# Mutations in an antibody Fv against D-tyrosyl-tRNA(Tyr) deacylase

The target was D-tyrosyl-tRNA(Tyr) deacylase from an Oscillospiraceae bacterium.

Target sequence: MRLVIQRVLSASISIDGGPKKSMGKGLVVLFASSLDDGIPSDEAISKLASKTAKMRIFNDGDGKMNLSAEQLGLGIMAVPNFTLFAETAKGNRPSFSSSGERQHALDAFARYCEELEKYPLAQFIKGKFGSDMKVELINNGPVTIIVDTRDW

Starting Fv, numbered sequentially along each chain: VH: QVQLEQSGAEVKKPGSSVKVSCKASGPDLDNYFISWVRQAPGQGLEWMGRISLSIGVANYAQKFQGRVTFTADKSTATSYMELRSLKSEDTAVYYCARRIIRPDFRGLDVWGLGTTVTVSS VL: DIVMTQSPLSLPVIPGEPASISCRSSQSLLEGNDNSALDWYLQKPGQSPQLLIYLASKRFSGVPDRFSGSGSGTDFTLTISRVEAEDVGVYYCLQTFDVEGLTFGGGTKLEIK

Backbone model:
């Protein structure tokens, strides 16, 4: 599983031309899973959700990045982003996985969201796999963190 | 159930400070914030800011930034609000209120009885 | 800051009749799962405020079913289907969208005519 986590001042999403759903301060999380790594265990999913909610990248009273979204009661927007595993080593056209890979990514995202939603967050907004999504955000910093379970 | 006990009424002179306490009792003290809300005589409710009881992190409404300090004593489940450089317009009832933050509920569900602070020369 | 505007400021009512109180926000309060981050509170004379409605339309535990909330985004309404004498007090809306900057509406005084 691979995440791109952005610390945001604000974010919004519209899905298939639907109404815009907004949040203030928090995290935007782009999520992908590759079938090449196998089906993630429940433990790996739970650990990934914990790292997201408890990641200490918000500034404390001394200006140090010591506080988490969970501790501050902030929002999280989780967005399925299959193309995080795009192959780019050959040519200028990224390559993407088969249909079996898409079903794997959908299932992994659902499990991740289910675990992440258990945390005491002010807002939890999730994207819809396979939909047309328009994501707006203001990255605060910038602060962008990659979490890759291949490194575990 | 959760209850919030506030300290008693105070009479203060302009330029002084006041410290109001809010002691929480009951279950689930780890996952909520104490909000401080004031109400001047005949006026509406005004949110002053909040503090996490478990970690002691506070943030303040812009109007009170620099004049108010919230603290928490986790061992006694008590939050404190200190308002400095008091003026007559700070005469108000000061409430503490619990807020649980979840996607399905974020209301101020438990309120203290309020602490009357009178600022007069 | 998110500005909350209530109307009317004063609402005289006859017991047994319906009442409606309006609240408008300066920005959309719409969040995930189609909830809007808007609460309604009642402050009865001489009492602390009490929560009535959260997330625009959800009744808090123990609140009578004559109270209902409606609206989404920027425009919200509290409705009392049949006003009772015990409903007298000041009603406040509160936006909870900005967890670090809550703002109340100015209040609506409901009184018996």
């Amino acid at each position: 599983m691979r995440l791109v986590i952005q610390r945001v001042l604000s974010a919004s999403i519209s899905i298939d031309g639907g109404p815009k759903k907004s949040m203030g301060k928090g995290l935007v999380v782009l999520f992908a899973s590759s079938l090449d790594d196998g089906i993630p265990s429940d433990e790996a999913i739970s650990k990934l959700a914990s790292k997201t909610a408890k990641m200490r990248i918000f500034n404390d009273g001394d200006g140090k990045m010591n506080l988490s979204a969970e501790q501050l009661g902030l929002g999280i927007m989780a967005v399925p982003n299959f193309t995080l595993f795009a192959e780019t080593a050959k040519g200028n056209r990224p390559s993407f996985s088969s249909s079996g890979e898409r079903q794997h990514a959908l299932d992994a995202f659902a499990r991740y969201c289910e675990e992440l939603e258990k945390y005491p967050l002010a807002q939890f907004i999730k994207g819809k796999f396979g939909s047309d999504m328009k994501v707006e955000l203001i990255n605060n910093g910038p602060v962008t963190i990659i979490v890759d379970t291949r490194d575990w | 159930q959760v209850q919030l006990e506030q300290s008693g009424a105070e009479v203060k002179k302009p330029g002084s400070s006041v410290k109001v306490s809010c002691k929480a009792s009951g279950p689930d003290l780890d996952n909520y914030f104490i909000s401080w809300v004031r109400q001047a005589p005949g006026q509406g409710l005004e949110w002053m800011g909040r503090i996490s009881l478990s970690i002691g992190v506070a943030n303040y409404a812009q109007k009170f930034q620099g004049r108010v300090t919230f603290t928490a004593d986790k061992s006694t489940a008590t939050s404190y609000m200190e308002l400095r450089s008091l003026k007559s317009e700070d005469t108000a009832v000061y409430y503490c209120a619990r807020r649980i933050i979840r996607p399905d509920f974020r209301g101020l569900d438990v309120w203290g009885l309020g602490t009357t602070v009178t600022v007069s020369s | 800051d998110i500005v909350m505007t209530q109307s009317p400021l004063s609402l005289p009512v006859i017991p047994g009749e319906p009442a409606s109180i309006s609240c408008r926000s300066s920005q959309s309060l719409l969040e995930g799962n189609d909830n809007s981050a808007l609460d309604w509170y009642l402050q009865k004379p001489g009492q602390s405020p009490q929560l009535l409605i959260y997330l625009a339309s959800k009744r808090f535990s123990g609140v009578p079913d004559r109270f209902s909330g409606s609206g989404s985004g920027t425009d919200f309404t509290l409705t009392i289907s049949r006003v009772e004498a015990e409903d007298v007090g000041v009603y406040y809306c509160l936006q909870t969208f900005d967890v670090e900057g809550l703002t109340f509406g100015g209040g609506t005084k409901l009184e018996i005519k």

Each reported effect rests on a computed assessment of a predicted structure, and nothing was measured.

## 1. VL A37->G

VL A37->G improved predicted binding over the starting design. Neither alanine nor glycine at this CDR-L1 position made steady contact with the target, but VH P103 gained a contact with target F124. Removing the methyl group may have let the neighboring loops settle differently, an indirect effect that the contacts could not confirm. The mutation was carried forward.

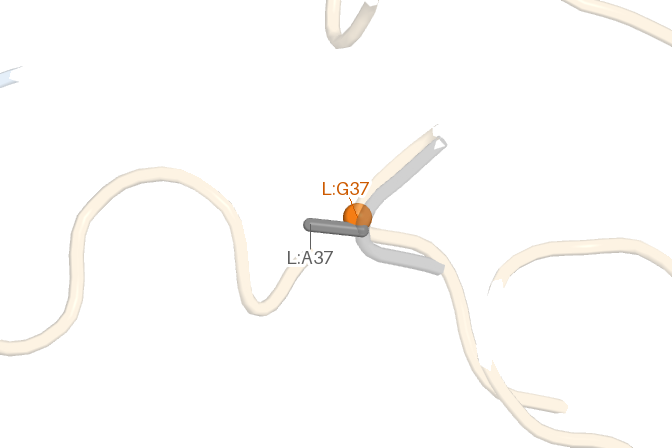
VL A37->G, with the old side chain in gray and the new in orange; target residues, blue in the close-ups, are too distant to appear here. These views use one predicted model apiece and draw its polar contacts as dashes; the text counts only contacts that most of the models share.

## 2. VL L30->E + F97->N + E100->M

Predicted binding was reduced by VL L30->E + F97->N + E100->M. In CDR-L1, E30 kept the backbone hydrogen bond with target S22 but lost leucine's contact with target P19. In CDR-L3, N97 replaced aromatic packing against target S22 and M23 with hydrogen bonds to S22, and its backbone bonded to target Q123. M100 lay against target K25 and L74 but could not form glutamate's salt bridge with K25.

Elsewhere, VL S28 gained a backbone hydrogen bond to target S22, and VH P103 lost target F124. The new polar contacts apparently did not repay the lost packing and charge pairing, although no single mutation could be blamed. The mutant was discarded.

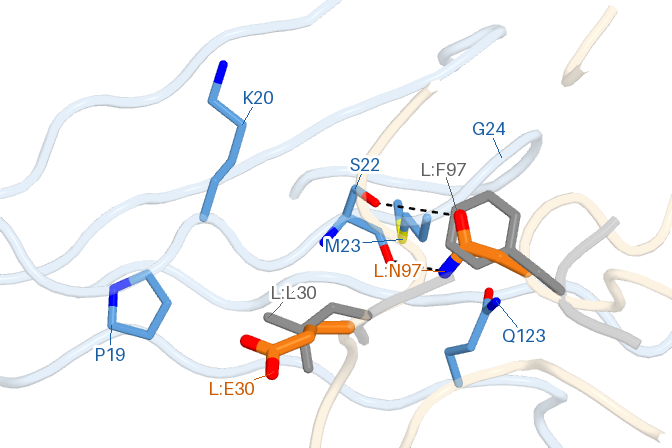
VL F97->N + L30->E, with target P19, K20, S22, M23, G24 and Q123.

## 3. VH P103->I + VL L30->F + VL F97->Y

VH P103->I + VL L30->F + VL F97->Y was predicted to destabilize the complex severely. In the best design so far, VH P103 in CDR-H3 touched target L121 and F124, VL L30 met target P19 and S22, and VL F97 rested against target S22 and M23. The mutant could not be placed reliably on the target, so its contacts were unknown and the cause remained unresolved. None of these mutations was kept.

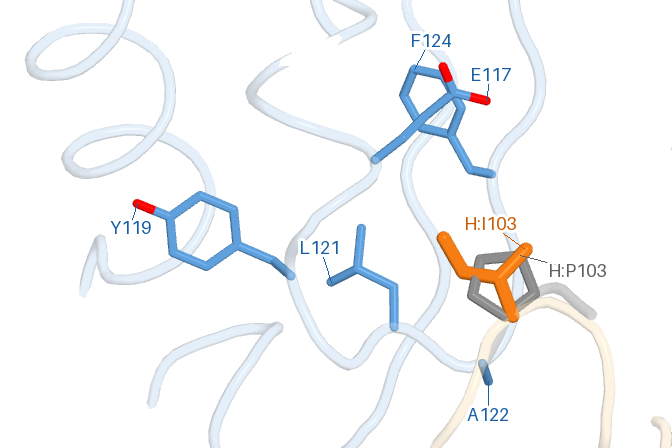
VH P103->I, with target E117, Y119, L121, A122 and F124.

## 4. VH R50->L

The single mutation VH R50->L sharply reduced predicted binding. This CDR-H2 arginine had donated a hydrogen bond to the backbone of target L72, and the mutant had no dependable binding pose. Leucine is shorter and has no side-chain donor, so loss of that bond was a plausible cause, though arginine may also have supported the surrounding loops. R50 was retained.

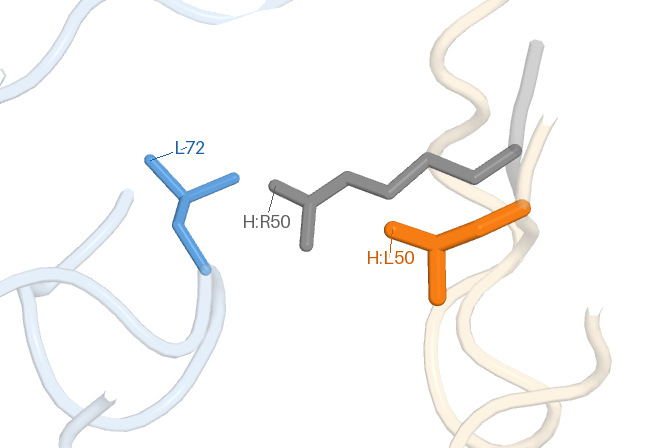
VH R50->L, with target L72.

## 5. VH P103->L

With VH P103->L, predicted binding was improved. Proline had touched target L121 and F124, whereas leucine also reached target E117 and Q123 and formed a backbone-to-backbone hydrogen bond with L121. Unlike proline, leucine has a backbone NH available for such bonding, and its longer side chain can cover more of this partly nonpolar patch. These gains probably outweighed the loss of a contact between VH F33 and target G73. The mutant became the best design so far.

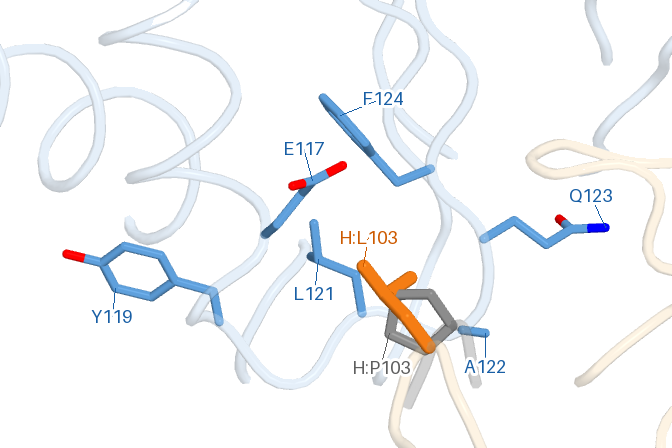
VH P103->L, with target E117, Y119, L121, A122, Q123 and F124.

## 6. VH S52->N

VH S52->N left predicted binding essentially unchanged. The CDR-H2 serine had no steady target contact, while the longer asparagine formed a hydrogen bond to the backbone of target Q71. Such a bond may gain little when it replaces bonds that both partners would otherwise make with water. The mutation was not adopted from this mutant.

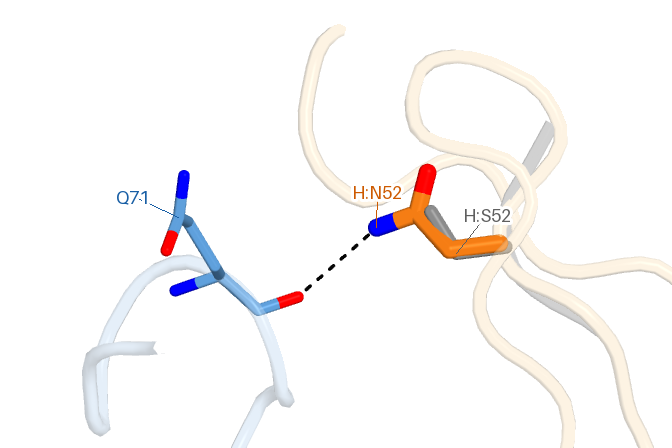
VH S52->N, with target Q71.

## 7. VH I101->L + VL G32->R + VL F97->Y

For VH I101->L + VL G32->R + VL F97->Y, predicted binding was greatly reduced. VH I101 in CDR-H3 had nestled against target G73, L121 and A122, and VL G32 in CDR-L1 had only grazed target F124 and I125. VL F97 had contacted target S22 and M23, with a backbone hydrogen bond to target Q123.

No credible pose emerged for the mutant, which was set aside. Altered branching at VH 101 or added bulk at VL 32 could have disturbed the fit. VL F97->Y also appeared in mutant 3, but it was never tested alone.

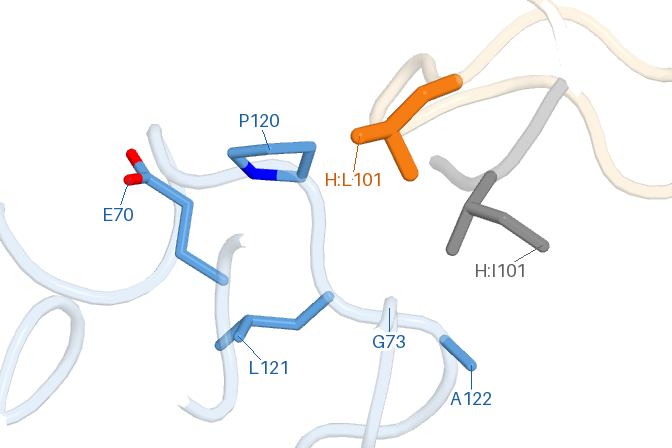
VH I101->L, laid onto the earlier design's pose, with target E70, G73, P120, L121 and A122.

## 8. VH I101->Y + VL E31->H + VL F97->G

A large destabilization of the complex was predicted for VH I101->Y + VL E31->H + VL F97->G. The mutations put a ring where VH I101 had met target G73, L121 and A122, replaced the CDR-L1 glutamate that hydrogen-bonded to target Q123, and removed the VL side chain covering target S22 and M23. The mutant's placement was too uncertain to show which change mattered, and the best design so far stood.

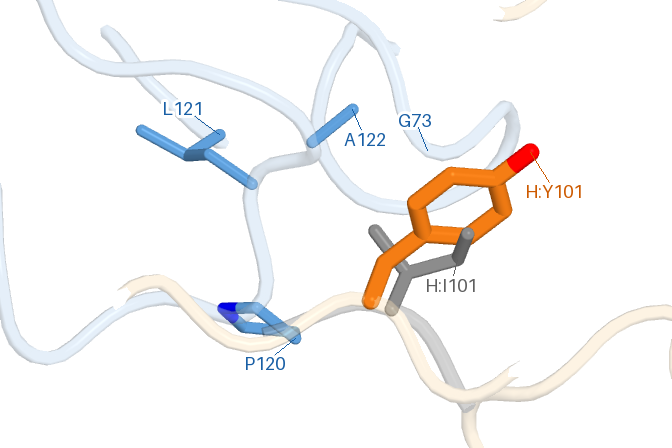
VH I101->Y, with target G73, P120, L121 and A122.

## 9. VH I101->W

On its own, VH I101->W reduced predicted binding. Tryptophan touched the same target residues as isoleucine, namely G73, L121 and A122, but nearby VH L103 lost its backbone hydrogen bond with target L121. The bulky indole may have shifted CDR-H3 without reaching any new partner. Isoleucine was kept.

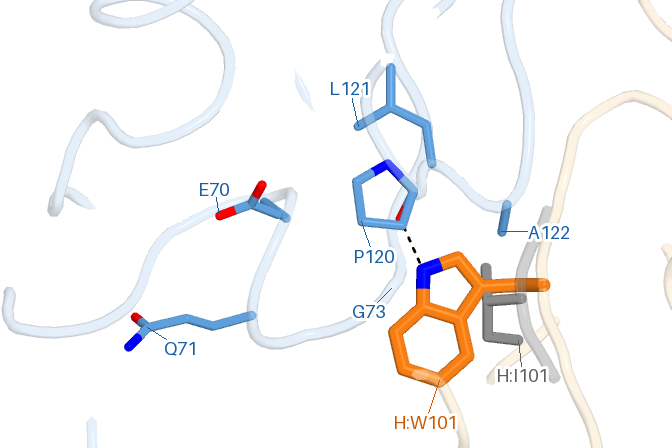
VH I101->W, with target E70, Q71, G73, P120, L121 and A122.

## 10. VH R102->L + L103->W

Predicted binding fell steeply with VH R102->L + L103->W. At CDR-H3 position 102, both arginine and leucine only brushed target L121 and A122. At 103, leucine's close packing and backbone hydrogen bond gave way to glancing contacts between tryptophan and target E117, L121 and A122, although VH F33 regained target G73. The pattern suggested that tryptophan fitted poorly, but removal of the neighboring charge could also have contributed. Both mutations were dropped.

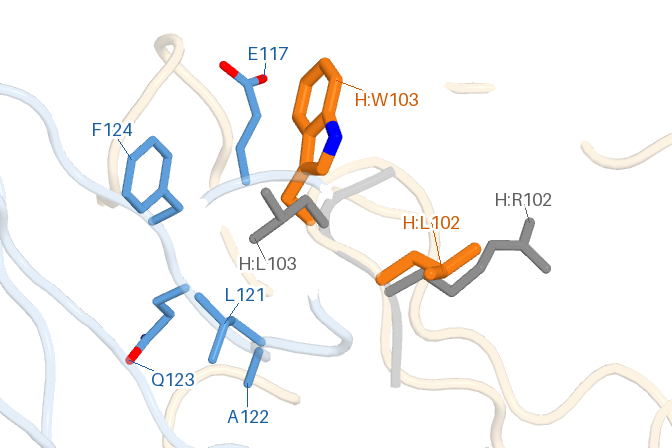
VH L103->W + R102->L, with target E117, L121, A122, Q123 and F124.

## 11. VL F97->Q

Predicted binding was about the same after VL F97->Q. Glutamine preserved the contact with target S22 and the backbone hydrogen bond to target Q123, but no longer touched target M23. VL E31 also lost its packing against Q123. The aromatic ring therefore seemed dispensable, which cautioned against blaming the earlier losses simply on its removal. F97 stayed in place.

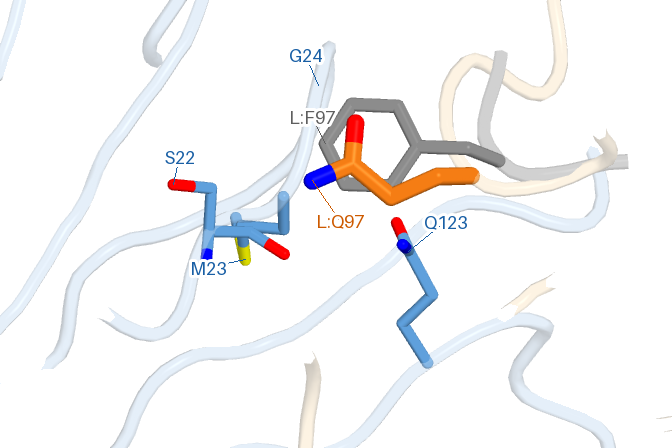
VL F97->Q, with target S22, M23, G24 and Q123.

## 12. VH S54->K + VL T96->S

VH S54->K + VL T96->S was predicted to stabilize the complex. Neither position, in CDR-H2 and CDR-L3 respectively, contacted the target steadily before or after mutation. The contacts thus did not explain the gain, which might have reflected the added positive charge or a change in loop shape. Both mutations were carried forward.

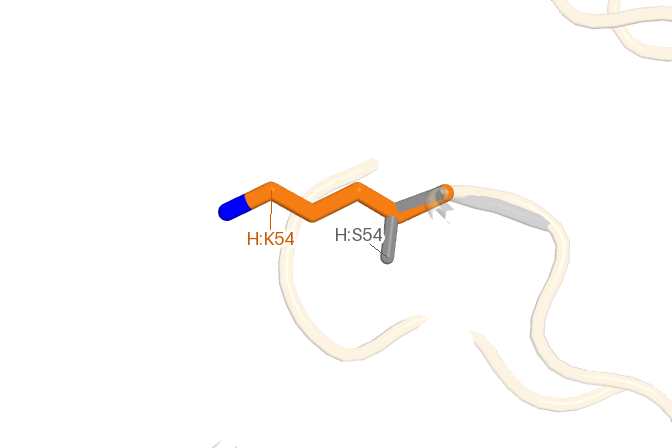
VH S54->K, with no target residue near enough to be drawn.

## 13. VH S52->N + VH R99->Q + VL G101->S

The combination VH S52->N + VH R99->Q + VL G101->S improved predicted binding. VH N52 again hydrogen-bonded to the backbone of target Q71. VH 99 in CDR-H3 and VL 101 in CDR-L3 had no steady target contact in either form, but VL V99 gained packing against target A122 and VL E100 against target L74.

Because N52 alone had made no clear difference in mutant 6, the other mutations may have helped, perhaps by repositioning CDR-L3. Their separate effects were not established, and all three were kept.

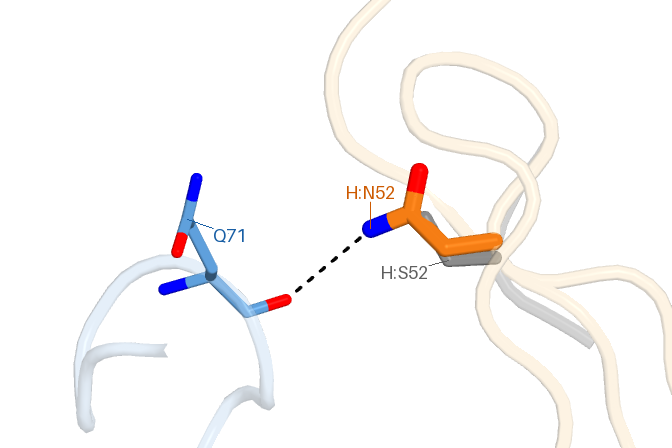
VH S52->N, with target Q71.

## 14. VL L30->W

VL L30->W produced no appreciable change in predicted binding. Leucine had contacted target P19 and K21, and tryptophan added target K20 while keeping the backbone hydrogen bond with target S22. The site evidently had room for a large ring but offered little reward for it, so leucine remained.

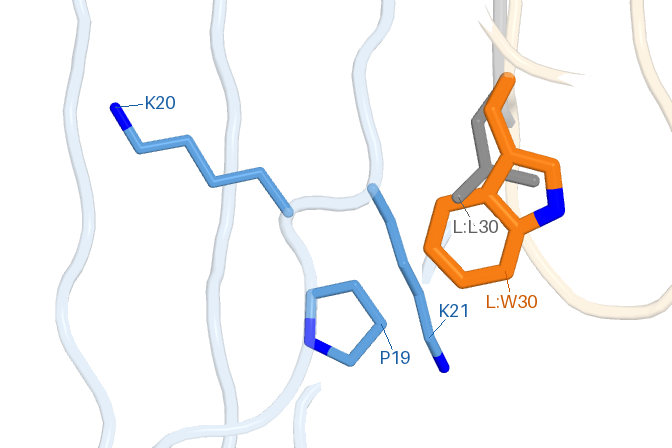
VL L30->W, with target P19, K20 and K21.

## Final design and target preferences

Mutant 13 was the best overall, with a confidently modelled interface and much better predicted binding than the starting Fv. It carried VH S52->N + S54->K + R99->Q + P103->L and VL A37->G + T96->S + G101->S.

Final sequence: VH: QVQLEQSGAEVKKPGSSVKVSCKASGPDLDNYFISWVRQAPGQGLEWMGRINLKIGVANYAQKFQGRVTFTADKSTATSYMELRSLKSEDTAVYYCARQIIRLDFRGLDVWGLGTTVTVSS VL: DIVMTQSPLSLPVIPGEPASISCRSSQSLLEGNDNSGLDWYLQKPGQSPQLLIYLASKRFSGVPDRFSGSGSGTDFTLTISRVEAEDVGVYYCLQSFDVESLTFGGGTKLEIK

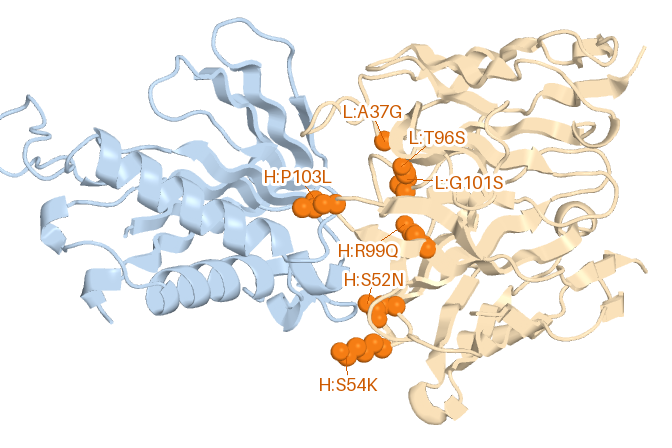
The final complex, with the target in pale blue, the Fv in pale orange and side chains that differ from the start as orange spheres.

The predictions favored medium-sized aliphatic side chains in CDR-H3: isoleucine at VH 101 against target G73 and A122, and leucine at VH 103 against target E117, L121, Q123 and F124. They also favored arginine at VH 50, bonded to the backbone of target L72. VH F33, I55 and V57 supplied nonpolar contacts around target L67, Q71 and L72, and VH R106 bonded to the backbone of target A122, but these positions were not varied.

In VL, the best model retained backbone hydrogen bonds from position 30 to target S22 and from position 97 to target Q123. Leucine or tryptophan served at 30, and phenylalanine or glutamine at 97. VL E31 bonded to target Q123 and VL E100 paired with target K25, and both were replaced only in combinations that fared worse.

The predictions argued against leucine at VH 50 and tryptophan at VH 101. Less certainly, because other mutations accompanied them, they also disfavored tryptophan at VH 103 and tyrosine at VL 97. An extra contact did not by itself ensure better predicted binding, while several gains involved positions with no steady target contact.